The target is an SprT-like family protein from Microbacterium.

Target sequence: MSDADYDFPRDEVVWEAGFAKERQYAIEHGVDVYVFESIDALHRATGITTISAQSRAFPQPTANGVGAIILLAQPVTLSAIVHEVTHVGLFWARRTARRKQRAYGWLADHPEQIAELIGNLSAVIWHSLPEEIARE

Starting binder sequence: MSQEDVAVGFLQSFLSKVRGGSSSKRTARMREGVINALRRLFPDDEEIRRKAEELEEAMESGDPEAIMERLREAIEALRRLAEEKERRRRRR

The predicted pose of the binder on its target:
């Protein structure tokens, strides 16, 4: 596993979990979610002060099968989750479609699968959060 | 990818932390999340509801072996539900 894409300190992460393992559909790999104590903590960990959340898609899955990570900060909203899950889903769809030869064909042939993935992954992440982390 | 498949991944992630002996605050907070996910996402499935109750009891006992056993049972129940839904989809 390359640790470069996990290049952030975890001392201010207050919750983490893995989701979505390799099974079917467009995402063949897992998604790890990390929740930071605050937006300031997220900024300290990433060095990026203009974001409130972040998704990172890996060119190659890790040894444990993780293909993307999502970084969130308290208070976590459903909107933030859907936004980041959409980024992950679209990154994976483009990669699967091979940009120049299959981009339109794959999307045209799999619109319900992509929508289902985004909706189901977002719903599971949202319902998995403790009450003190989730708002609204 | 079904909600069952995503939930299996979540439970497997938690199972891995229990098996590794983790007792961090982050792991402890996952306990509530696991129960919430099972109850909120699958409210109409009696088997899943029973597995959530049994898992919650194991978590209250604090016995890691009991927690792991109930997690494996919940994972299998989710997998059966996912397979059943896939078979129904194929027939249709």
């Amino acid at each position: 596993m390359s640790d470069a894409d996990y290049d952030f300190p975890r001392d201010e992460v207050v919750w983490e979990a893995g989701f979505a393992k390799e099974r079917q559909y467009a995402i063949e790999h897992g998604v790890d979610v990390y929740v930071f104590e605050s937006i300031d903590a997220l900024h300290r960990a990433t060095g990026i002060t203009t974001i409130s959340a972040q998704s990172r898609a890996f060119p190659q899955p890790t040894a444990n099968g993780v293909g993307a990570i999502i970084l969130l900060a308290q208070p976590v909203t459903l909107s933030a989750i859907v936004h980041e899950v959409t980024h992950v889903g679209l990154f994976w769809a483009r990669r699967t479609a091979r940009r120049k030869q299959r981009a339109y064909g794959w999307l045209a042939d799999h619109p319900e699968q992509i929508a289902e993935l985004i909706g189901n992954l977002s719903a599971v992440i949202w319902h998995s959060l403790p009450e003190e982390i989730a708002r609204e | 990818m079904s909600q069952e498949d995503v939930a299996v991944g979540f439970l497997q992630s938690f199972l891995s932390k229990v098996r590794g002996g983790s007792s961090s605050k982050r792991t402890a907070r996952m306990r509530e999340g696991v129960i919430n996910a099972l109850r909120r996402l699958f409210p109409d499935d009696e088997e899943i509801r029973r597995k959530a109750e049994e898992l919650e009891e194991a978590m209250e006992s604090g016995d890691p072996e009991a927690i792991m056993e109930r997690l494996r049972e919940a994972i299998e129940a989710l997998r059966r539900l996912a397979e059943e839904k896939e078979r129904r989809r194929r027939r249709r």

Every structure and outcome below is computed, an in silico prediction of binding taken from a model's view of the interface, and nothing here has been measured.

## D5K + V6N + F10H + G21P

The first variant changes three helix 1 residues and one loop residue of the starting design, which serves as the first parent. It is far less likely to bind, by the model, and the parent stands. In the parent, binder D5 forms a salt bridge with target R23, V6 lies against F19, L121 and V124, and F10 covers W15, A17, F19 and S128. G21 has no steady contact. The variant gets no reliable pose, so its new contacts are unknown. A likely factor is D5K, which puts a positive charge where the parent pairs a negative one with R23.

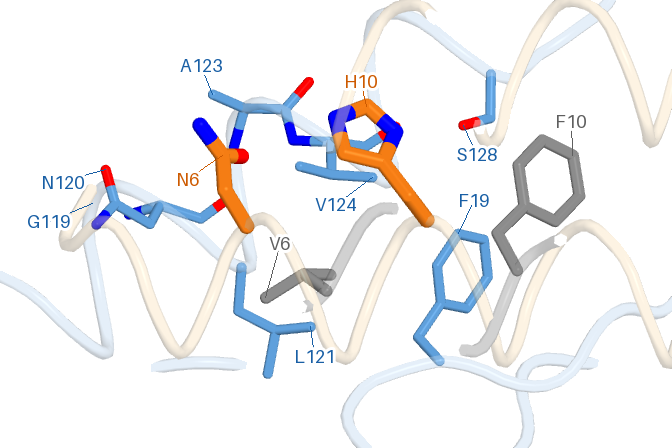
Binder changes V6N and F10H, old side chains gray and new ones orange, laid onto the parent's pose near target F19, L121, V124 and S128 in blue. Each close-up shows one of several predicted models, with close polar atoms joined by dashes; the text counts only contacts that most of the models share.

## V8L + K17Q + R26E + R29Q

This variant alters V8 and K17 on helix 1 and R26 and R29 on helix 2. It is predicted to weaken binding by a large margin, so the parent is kept. Binder K17 and R26 both form salt bridges with target E16, while R29 bonds to the backbone of V14 and pairs with E132. V8 touches nothing steadily. The model finds no dependable pose for the variant. Probably the loss of positive charge matters, above all at R26E, which would set a glutamate near the target's own E16.

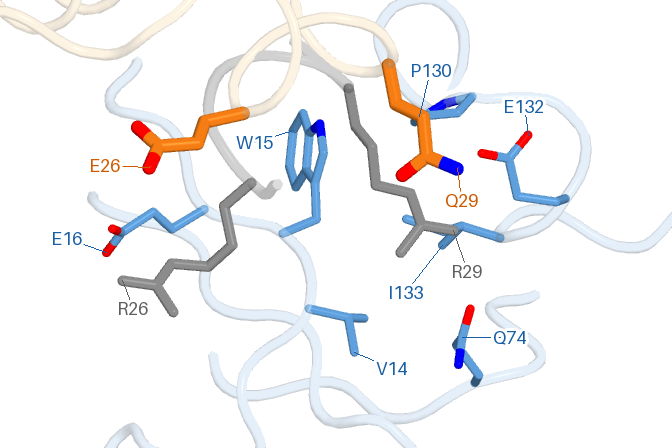
Binder changes R26E and R29Q, laid onto the parent's pose near target V14, E16, P130 and E132.

## A7Y + R29F

Here an alanine on helix 1 and an arginine on helix 2 both become aromatic. The model expects much weaker binding, and neither change is carried forward. Y7 rests more firmly on target V124 than A7 does. F29 reaches W15, P130, E132 and I133, but gives up the hydrogen bond to the V14 backbone and the salt bridge with E132. Elsewhere, binder R40 gains a salt bridge with E131. The added contacts don't account for so large a drop; the lost polar bonds of R29 may be part of it.

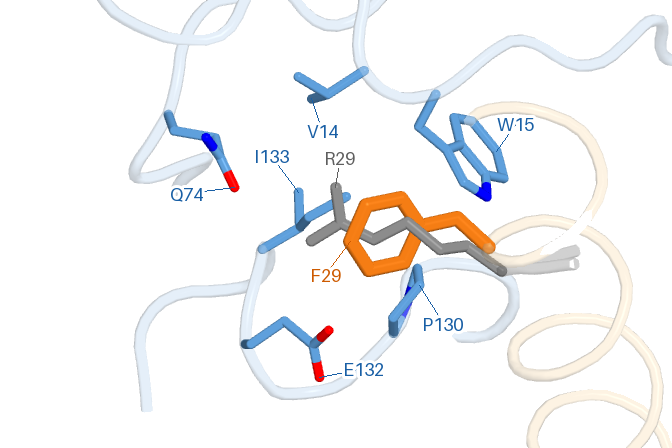
Binder change R29F near target V14, W15, P130, E132 and I133.

## V6S + F10T + R29W + M30L

Two apolar residues of helix 1 become small and polar, and two neighbors on helix 2 are replaced. Binding is predicted to be far weaker, and the parent remains as it was. V6 and F10 supply much of the binder's apolar contact with target F19, and M30 adds a contact with A17. No trustworthy pose emerges for the variant. The inference is that serine and threonine offer too little apolar surface for this patch, though R29W and M30L can't be ruled out as causes.

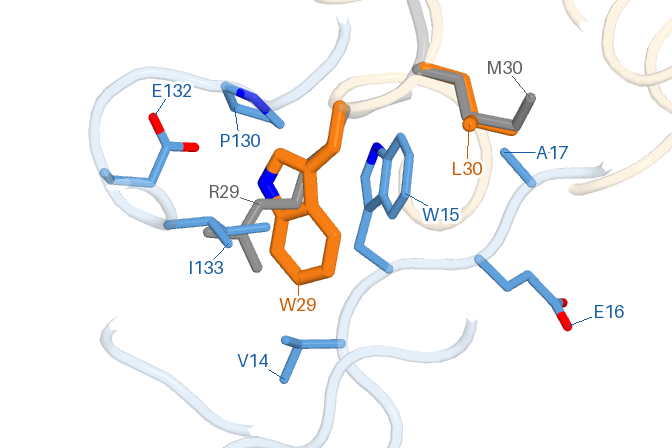
Binder changes R29W and M30L, laid onto the parent's pose near target W15, E16, A17 and E132.

## D5S + R29E + L41I

This variant removes one charge, reverses another and reshapes an apolar side chain on helix 2. It is less likely to bind, by the model, a plain loss, and the parent is retained. S5 loses the salt bridge with target R23 and only grazes A20 and E22. E29 now sits close to E132, like charge beside like charge, where R29 had paired with it. I41 keeps V124 and H127 but leaves A123. The repulsion at E132 is a reasonable suspect, although the three changes aren't separated.

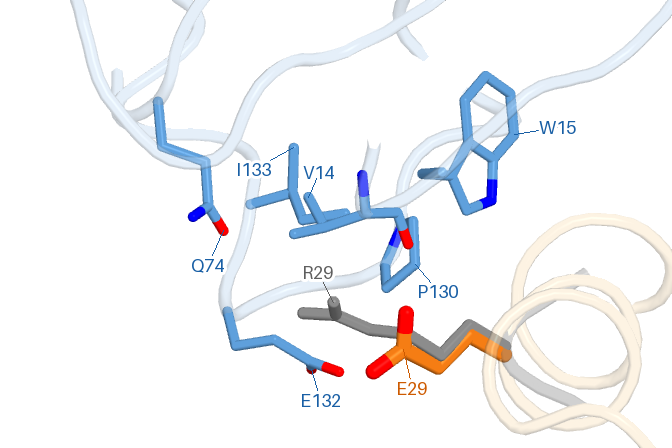
Binder change R29E near target V14, W15, P130 and E132.

## Q3F + F10R + S13L + E32V

Three helix 1 positions and one on helix 2 change together. The predicted loss of binding is large, and none of the four is kept. Binder Q3 lies on target N120 and V124, S13 bonds to the backbone of G18, and E32 rests on P130 with E132 uncomfortably close. The variant has no pose worth reading. F10R probably hurts, because it puts a charge where phenylalanine met the largely apolar W15, A17 and F19.

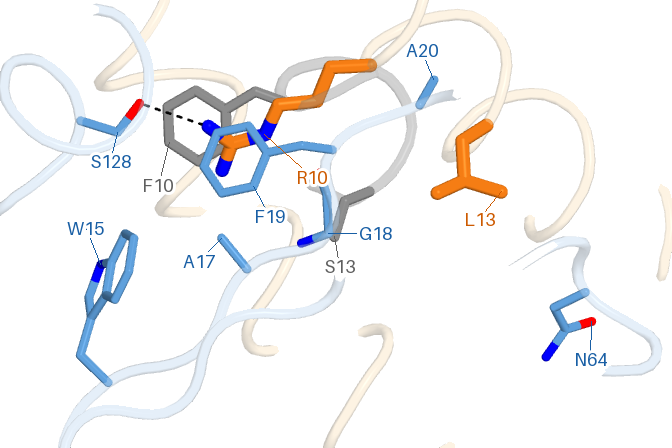
Binder changes F10R and S13L near target W15, A17, G18 and F19.

## S13R + L41I + R79P

The changes fall on helix 1, helix 2 and helix 4. By the model this variant is much less likely to bind, and the parent carries on unchanged. S13 makes a small, close contact with target G18, including a hydrogen bond to its backbone. L41 covers A123, V124 and H127, and R79 sits near R23, a like charge. The modelled pose can't be relied on. Arginine may be too bulky for the close fit of S13 against G18, but nothing here isolates that change.

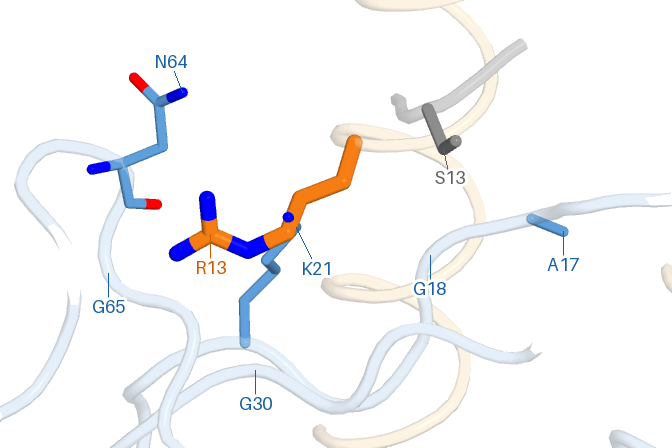
Binder change S13R, laid onto the parent's pose near target A17, G18 and K21.

## Q3M + F10Y + G33H + A37L

This variant enlarges two small helix 2 residues and alters two contacts on helix 1. It is predicted to weaken binding severely, so the parent holds. F10Y adds only a hydroxyl to the ring that meets target W15, A17, F19 and S128. G33 has just a loose contact with H127 and S128, and A37 rests on S128. Again no confident placement results. The bulk of histidine at G33 may crowd the interface, though the cause stays open.

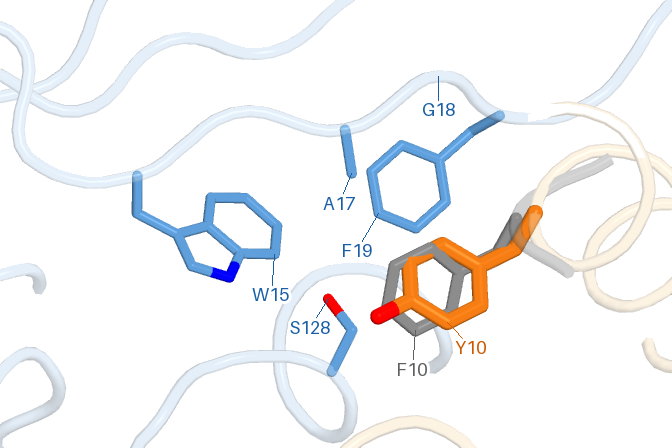
Binder change F10Y near target W15, A17, F19 and S128.

## M30V + N36L + L41I

Three helix 2 positions take on branched, apolar side chains. Binding is predicted to strengthen, and the variant becomes the new parent with all three changes. V30 keeps the contact with target A17 and adds W15. L36 settles against P130, where N36 made only loose contact with H127 and L129. I41 holds V124 and H127 but loses A123. Leucine plausibly suits proline's apolar surface better than asparagine does, but the gain belongs to the three together.

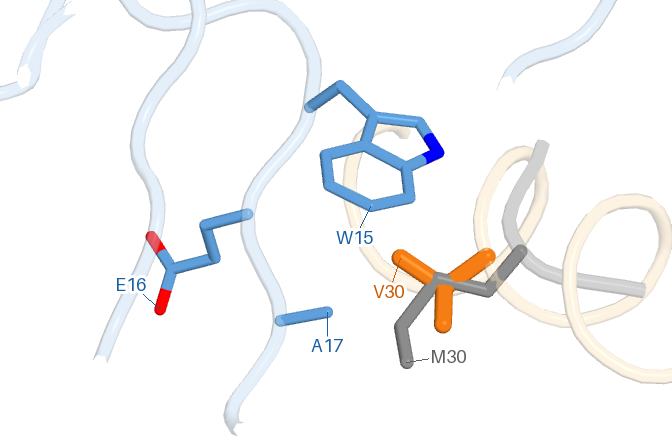
Binder change M30V near target W15, E16 and A17.

## R26L + L36F + A37E

All three changes lie on helix 2. The variant is far less likely to bind, by the model, and the parent is unchanged. In this parent, R26 bonds to the backbone of target R10, lies along V13 and V14, and forms a salt bridge with E16. L36 meets P130 and A37 meets S128. With no reliable pose, the new contacts can't be read. Leucine at 26 can't replace arginine's charge beside E16, which is a probable part of the loss.

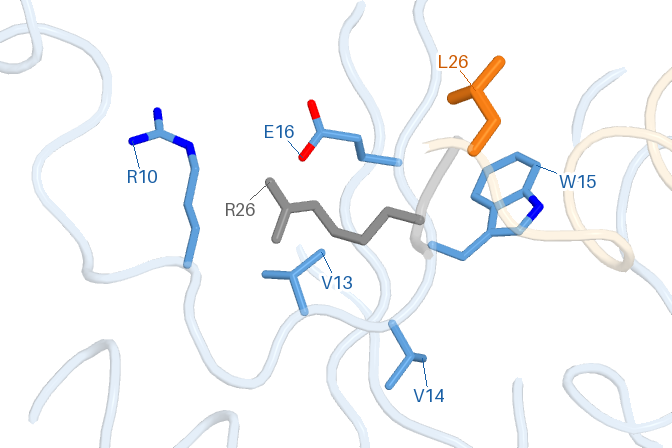
Binder change R26L, laid onto the parent's pose near target R10, V13, V14 and E16.

## G9S + F10M

Neighboring residues on helix 1 change, a glycine to serine and a phenylalanine to methionine. The model favors this variant, and both changes pass into the new parent. S9 rests on target F19 and bonds to the backbone of A20, where G9 only skimmed the surface. M10 keeps F19 but loses A17 and S128. Binder M1 also moves onto I27, while S13 drops its bond to G18 and leans on F19. The new contacts of S9 probably outweigh what M10 gives up.

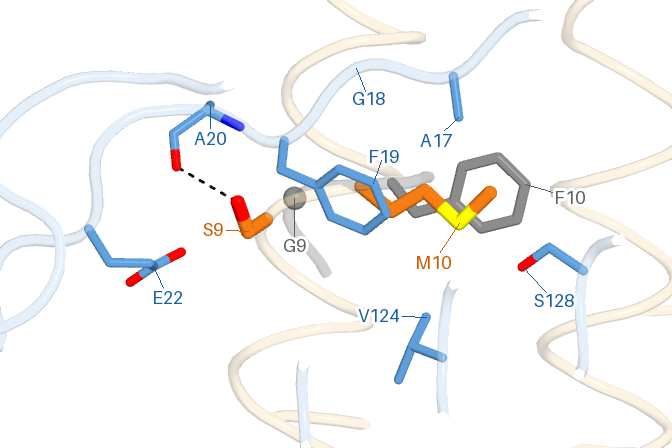
Binder changes G9S and F10M near target A17, F19, A20 and S128.

## R29Y + A37S

Two helix 2 residues change. Predicted binding falls sharply, and the parent is kept. R29 now does a great deal: it lies against target V13, V14, W15 and E16, and both its backbone and its charged side chain engage E16. Y29 has no steady contact at all. S37 touches S128 a little more firmly than A37 did. The loss of everything R29 contributes is the likeliest explanation, since tyrosine has no positive charge to offer E16.

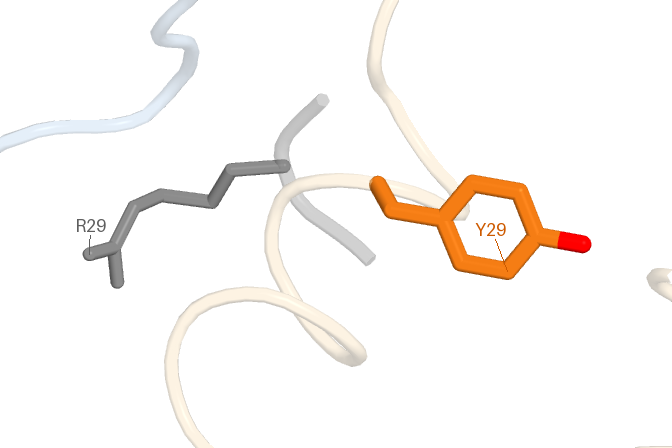
Binder change R29Y, with the old binder laid onto the new pose; no target residue is close enough to be drawn.

## G33H + L36V

A glycine gains a large ring and a leucine is shortened, one turn apart on helix 2. The variant is much less likely to bind, by the model, and is set aside. G33 sits lightly near target W15 and S128, and L36 covers S128 and P130. The model commits to no pose. Histidine may be too large where glycine lies so near the target, but the shorter valine could contribute as well.

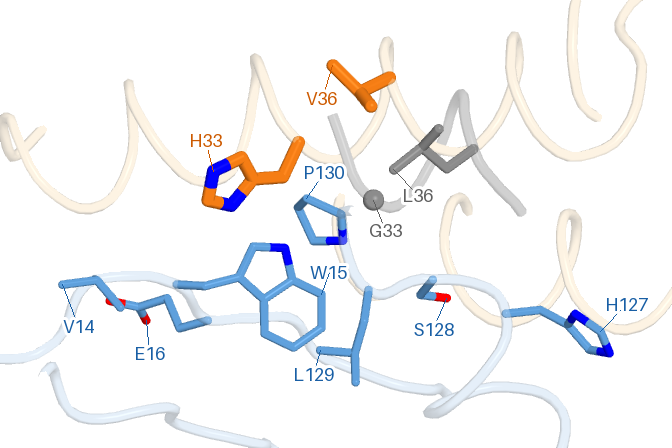
Binder changes G33H and L36V near target W15, S128 and P130.

## Q12S + A37N + R40K

One helix 1 and two helix 2 residues are replaced. A large loss of binding is predicted, and the parent stays. K40 still bonds to the backbones of target H127 and L129, but no longer lies against H127 as R40 does. N37 gains a contact with S128, and S12 has little contact, much like Q12. The whole pose shifts, and binder M1 gives up E22, I27 and its backbone bond to E116. These contacts don't show which change sets off the shift.

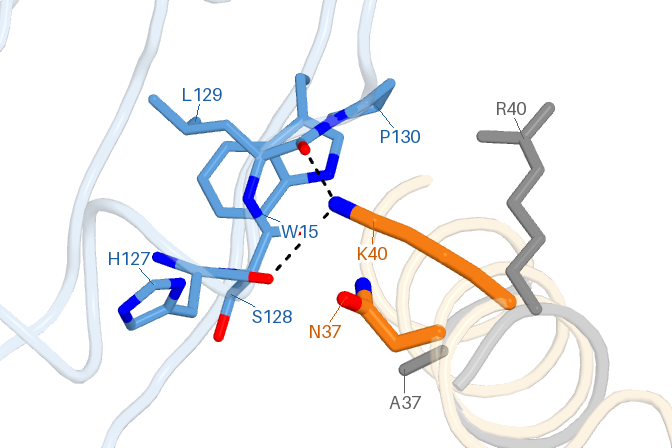
Binder changes A37N and R40K, with the old binder laid onto the new pose near target H127, S128 and L129.

## S22Y + L36S

The variant changes a loop residue and a helix 2 contact. It is predicted to bind far more weakly, leaving the parent in place. Neither S22 nor Y22 touches the target steadily. S36 bonds to the backbone of target H127 and stays on S128, but leaves P130. The salt bridge to E16 passes from binder R26 to K17. Losing leucine's apolar contact with P130 is the likely cost, and the new hydrogen bond doesn't appear to repay it.

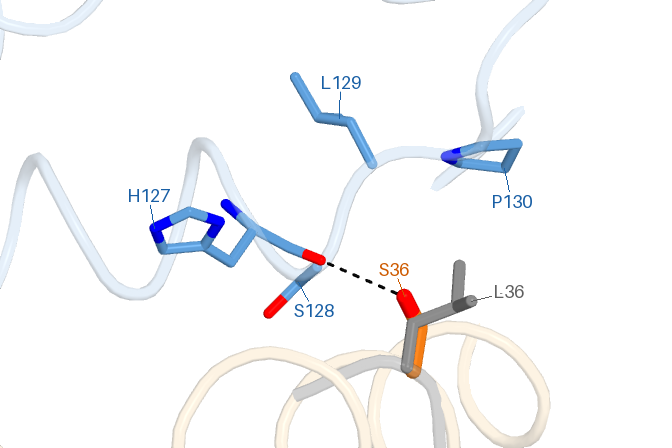
Binder change L36S near target H127, S128 and P130.

## E32D + G33S + L36M + A37Y

Four helix 2 positions change at once. The model sees practically no difference in binding, so the parent is kept and none of these changes carries over. S33 bonds to target W15 and to the backbone of E16, and Y37 rests on S128. Against that, D32 loses P130, M36 keeps P130 but not S128, and M1 gives up E22, I27 and its bond to E116 as the pose shifts. Gains and losses may simply cancel.

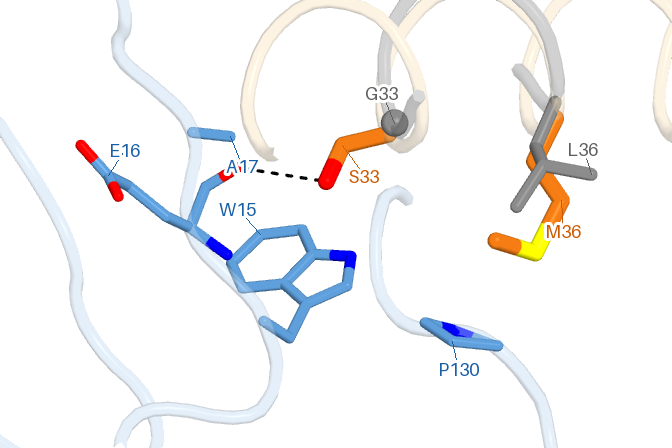
Binder changes G33S and L36M, with the old binder laid onto the new pose near target W15, E16 and P130.

## A7V + S9T + V30Q + E32P

Two changes fall on each of helices 1 and 2. Binding is predicted to improve plainly, and all four enter the new parent. V7 gains contact with target V124. T9 covers both F19 and A20 and keeps its backbone bond to A20, though the side chain's own bond there is lost. Q30 stays on E16. P32 touches the target only loosely, but takes a negative charge away from E132. The extra apolar contact on helix 1 may help; the four aren't tested apart.

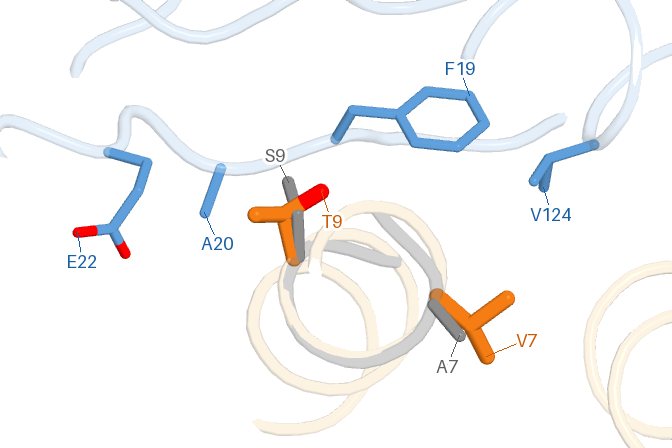
Binder changes A7V and S9T near target F19, A20 and V124.

## V6A + M10E + R26K + R29F

Two apolar contacts on helix 1 and two arginines on helix 2 are altered. The variant is far less likely to bind, by the model, and the parent remains. V6 touches target F19, N120, L121 and V124, M10 meets F19, and R29 holds V13, W15 and E16. R26 is only loosely engaged. The variant yields no usable pose. M10E probably contributes, since it sets a charge against the aromatic F19.

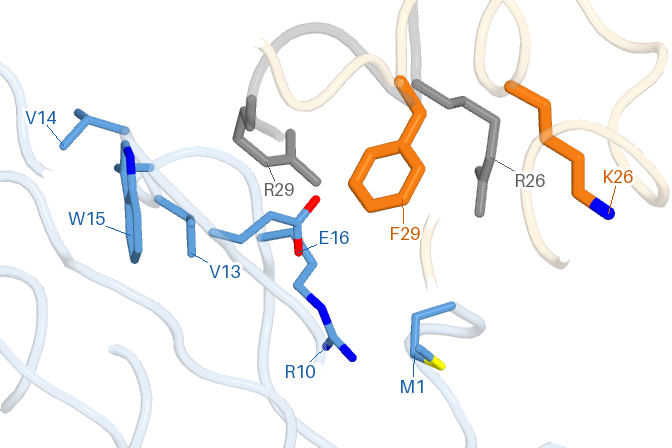
Binder changes R26K and R29F, laid onto the parent's pose near target V13, V14, W15 and E16.

## S2A + L36V

The variant trims a loop serine and a helix 2 leucine. Binding is predicted to weaken, plainly but not drastically, and the parent is retained. Position 2 brushes target N120 before and after. V36 stays on S128 but no longer reaches P130, and R29 loses W15 while R26 regains its salt bridge with E16. The shorter valine's loss of P130 is the likelier cause, given how little changes at position 2.

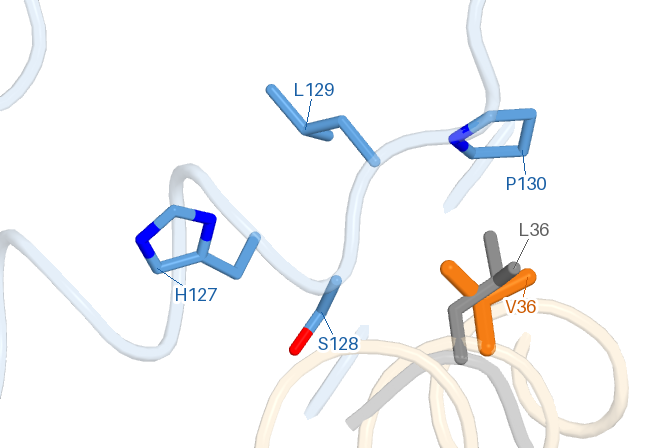
Binder change L36V near target H127, S128 and P130.

## The best design

The last parent is the best design overall. It combines A7V, G9T, F10M, M30Q, E32P, N36L and L41I, and is predicted to bind far better than the start, with a confident modelled interface.

Final binder sequence: MSQEDVVVTMLQSFLSKVRGGSSSKRTARQRPGVILALRRIFPDDEEIRRKAEELEEAMESGDPEAIMERLREAIEALRRLAEEKERRRRRR

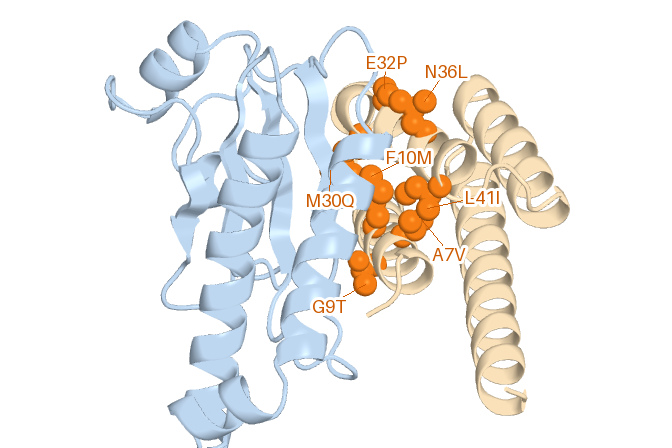
The whole final complex, target pale blue and binder pale orange, with the side chains that differ from the start as orange spheres.

## What this target wants from a binder

The predictions favor two helices with different jobs. On helix 1, V6, V7, T9 and M10 form an apolar strip against target F19, A20, L121 and V124. Polar replacements at V6, and polar or charged ones at position 10, appear only in variants that fare much worse, always alongside other changes. D5 is best left acidic: it pairs with R23 at the start and bonds to Y25 at the end. S13 suits the tight space by G18.

On helix 2, the predictions favor arginine at 29, near the acidic E16; every replacement tried there accompanies a loss. R26 looks worth keeping too, though its contacts vary. Leucine at 36 suits P130 and S128: valine, serine and phenylalanine all occur in weaker variants, while methionine occurs in one that breaks even. R40 holds the H127 and L129 backbones, and isoleucine at 41 is compatible with the best design, though it also appears in weaker ones.

What to avoid, as far as combined changes can show, is acidic side chains near E16 and E132, charge against F19, and histidine at G33, where serine is tolerated.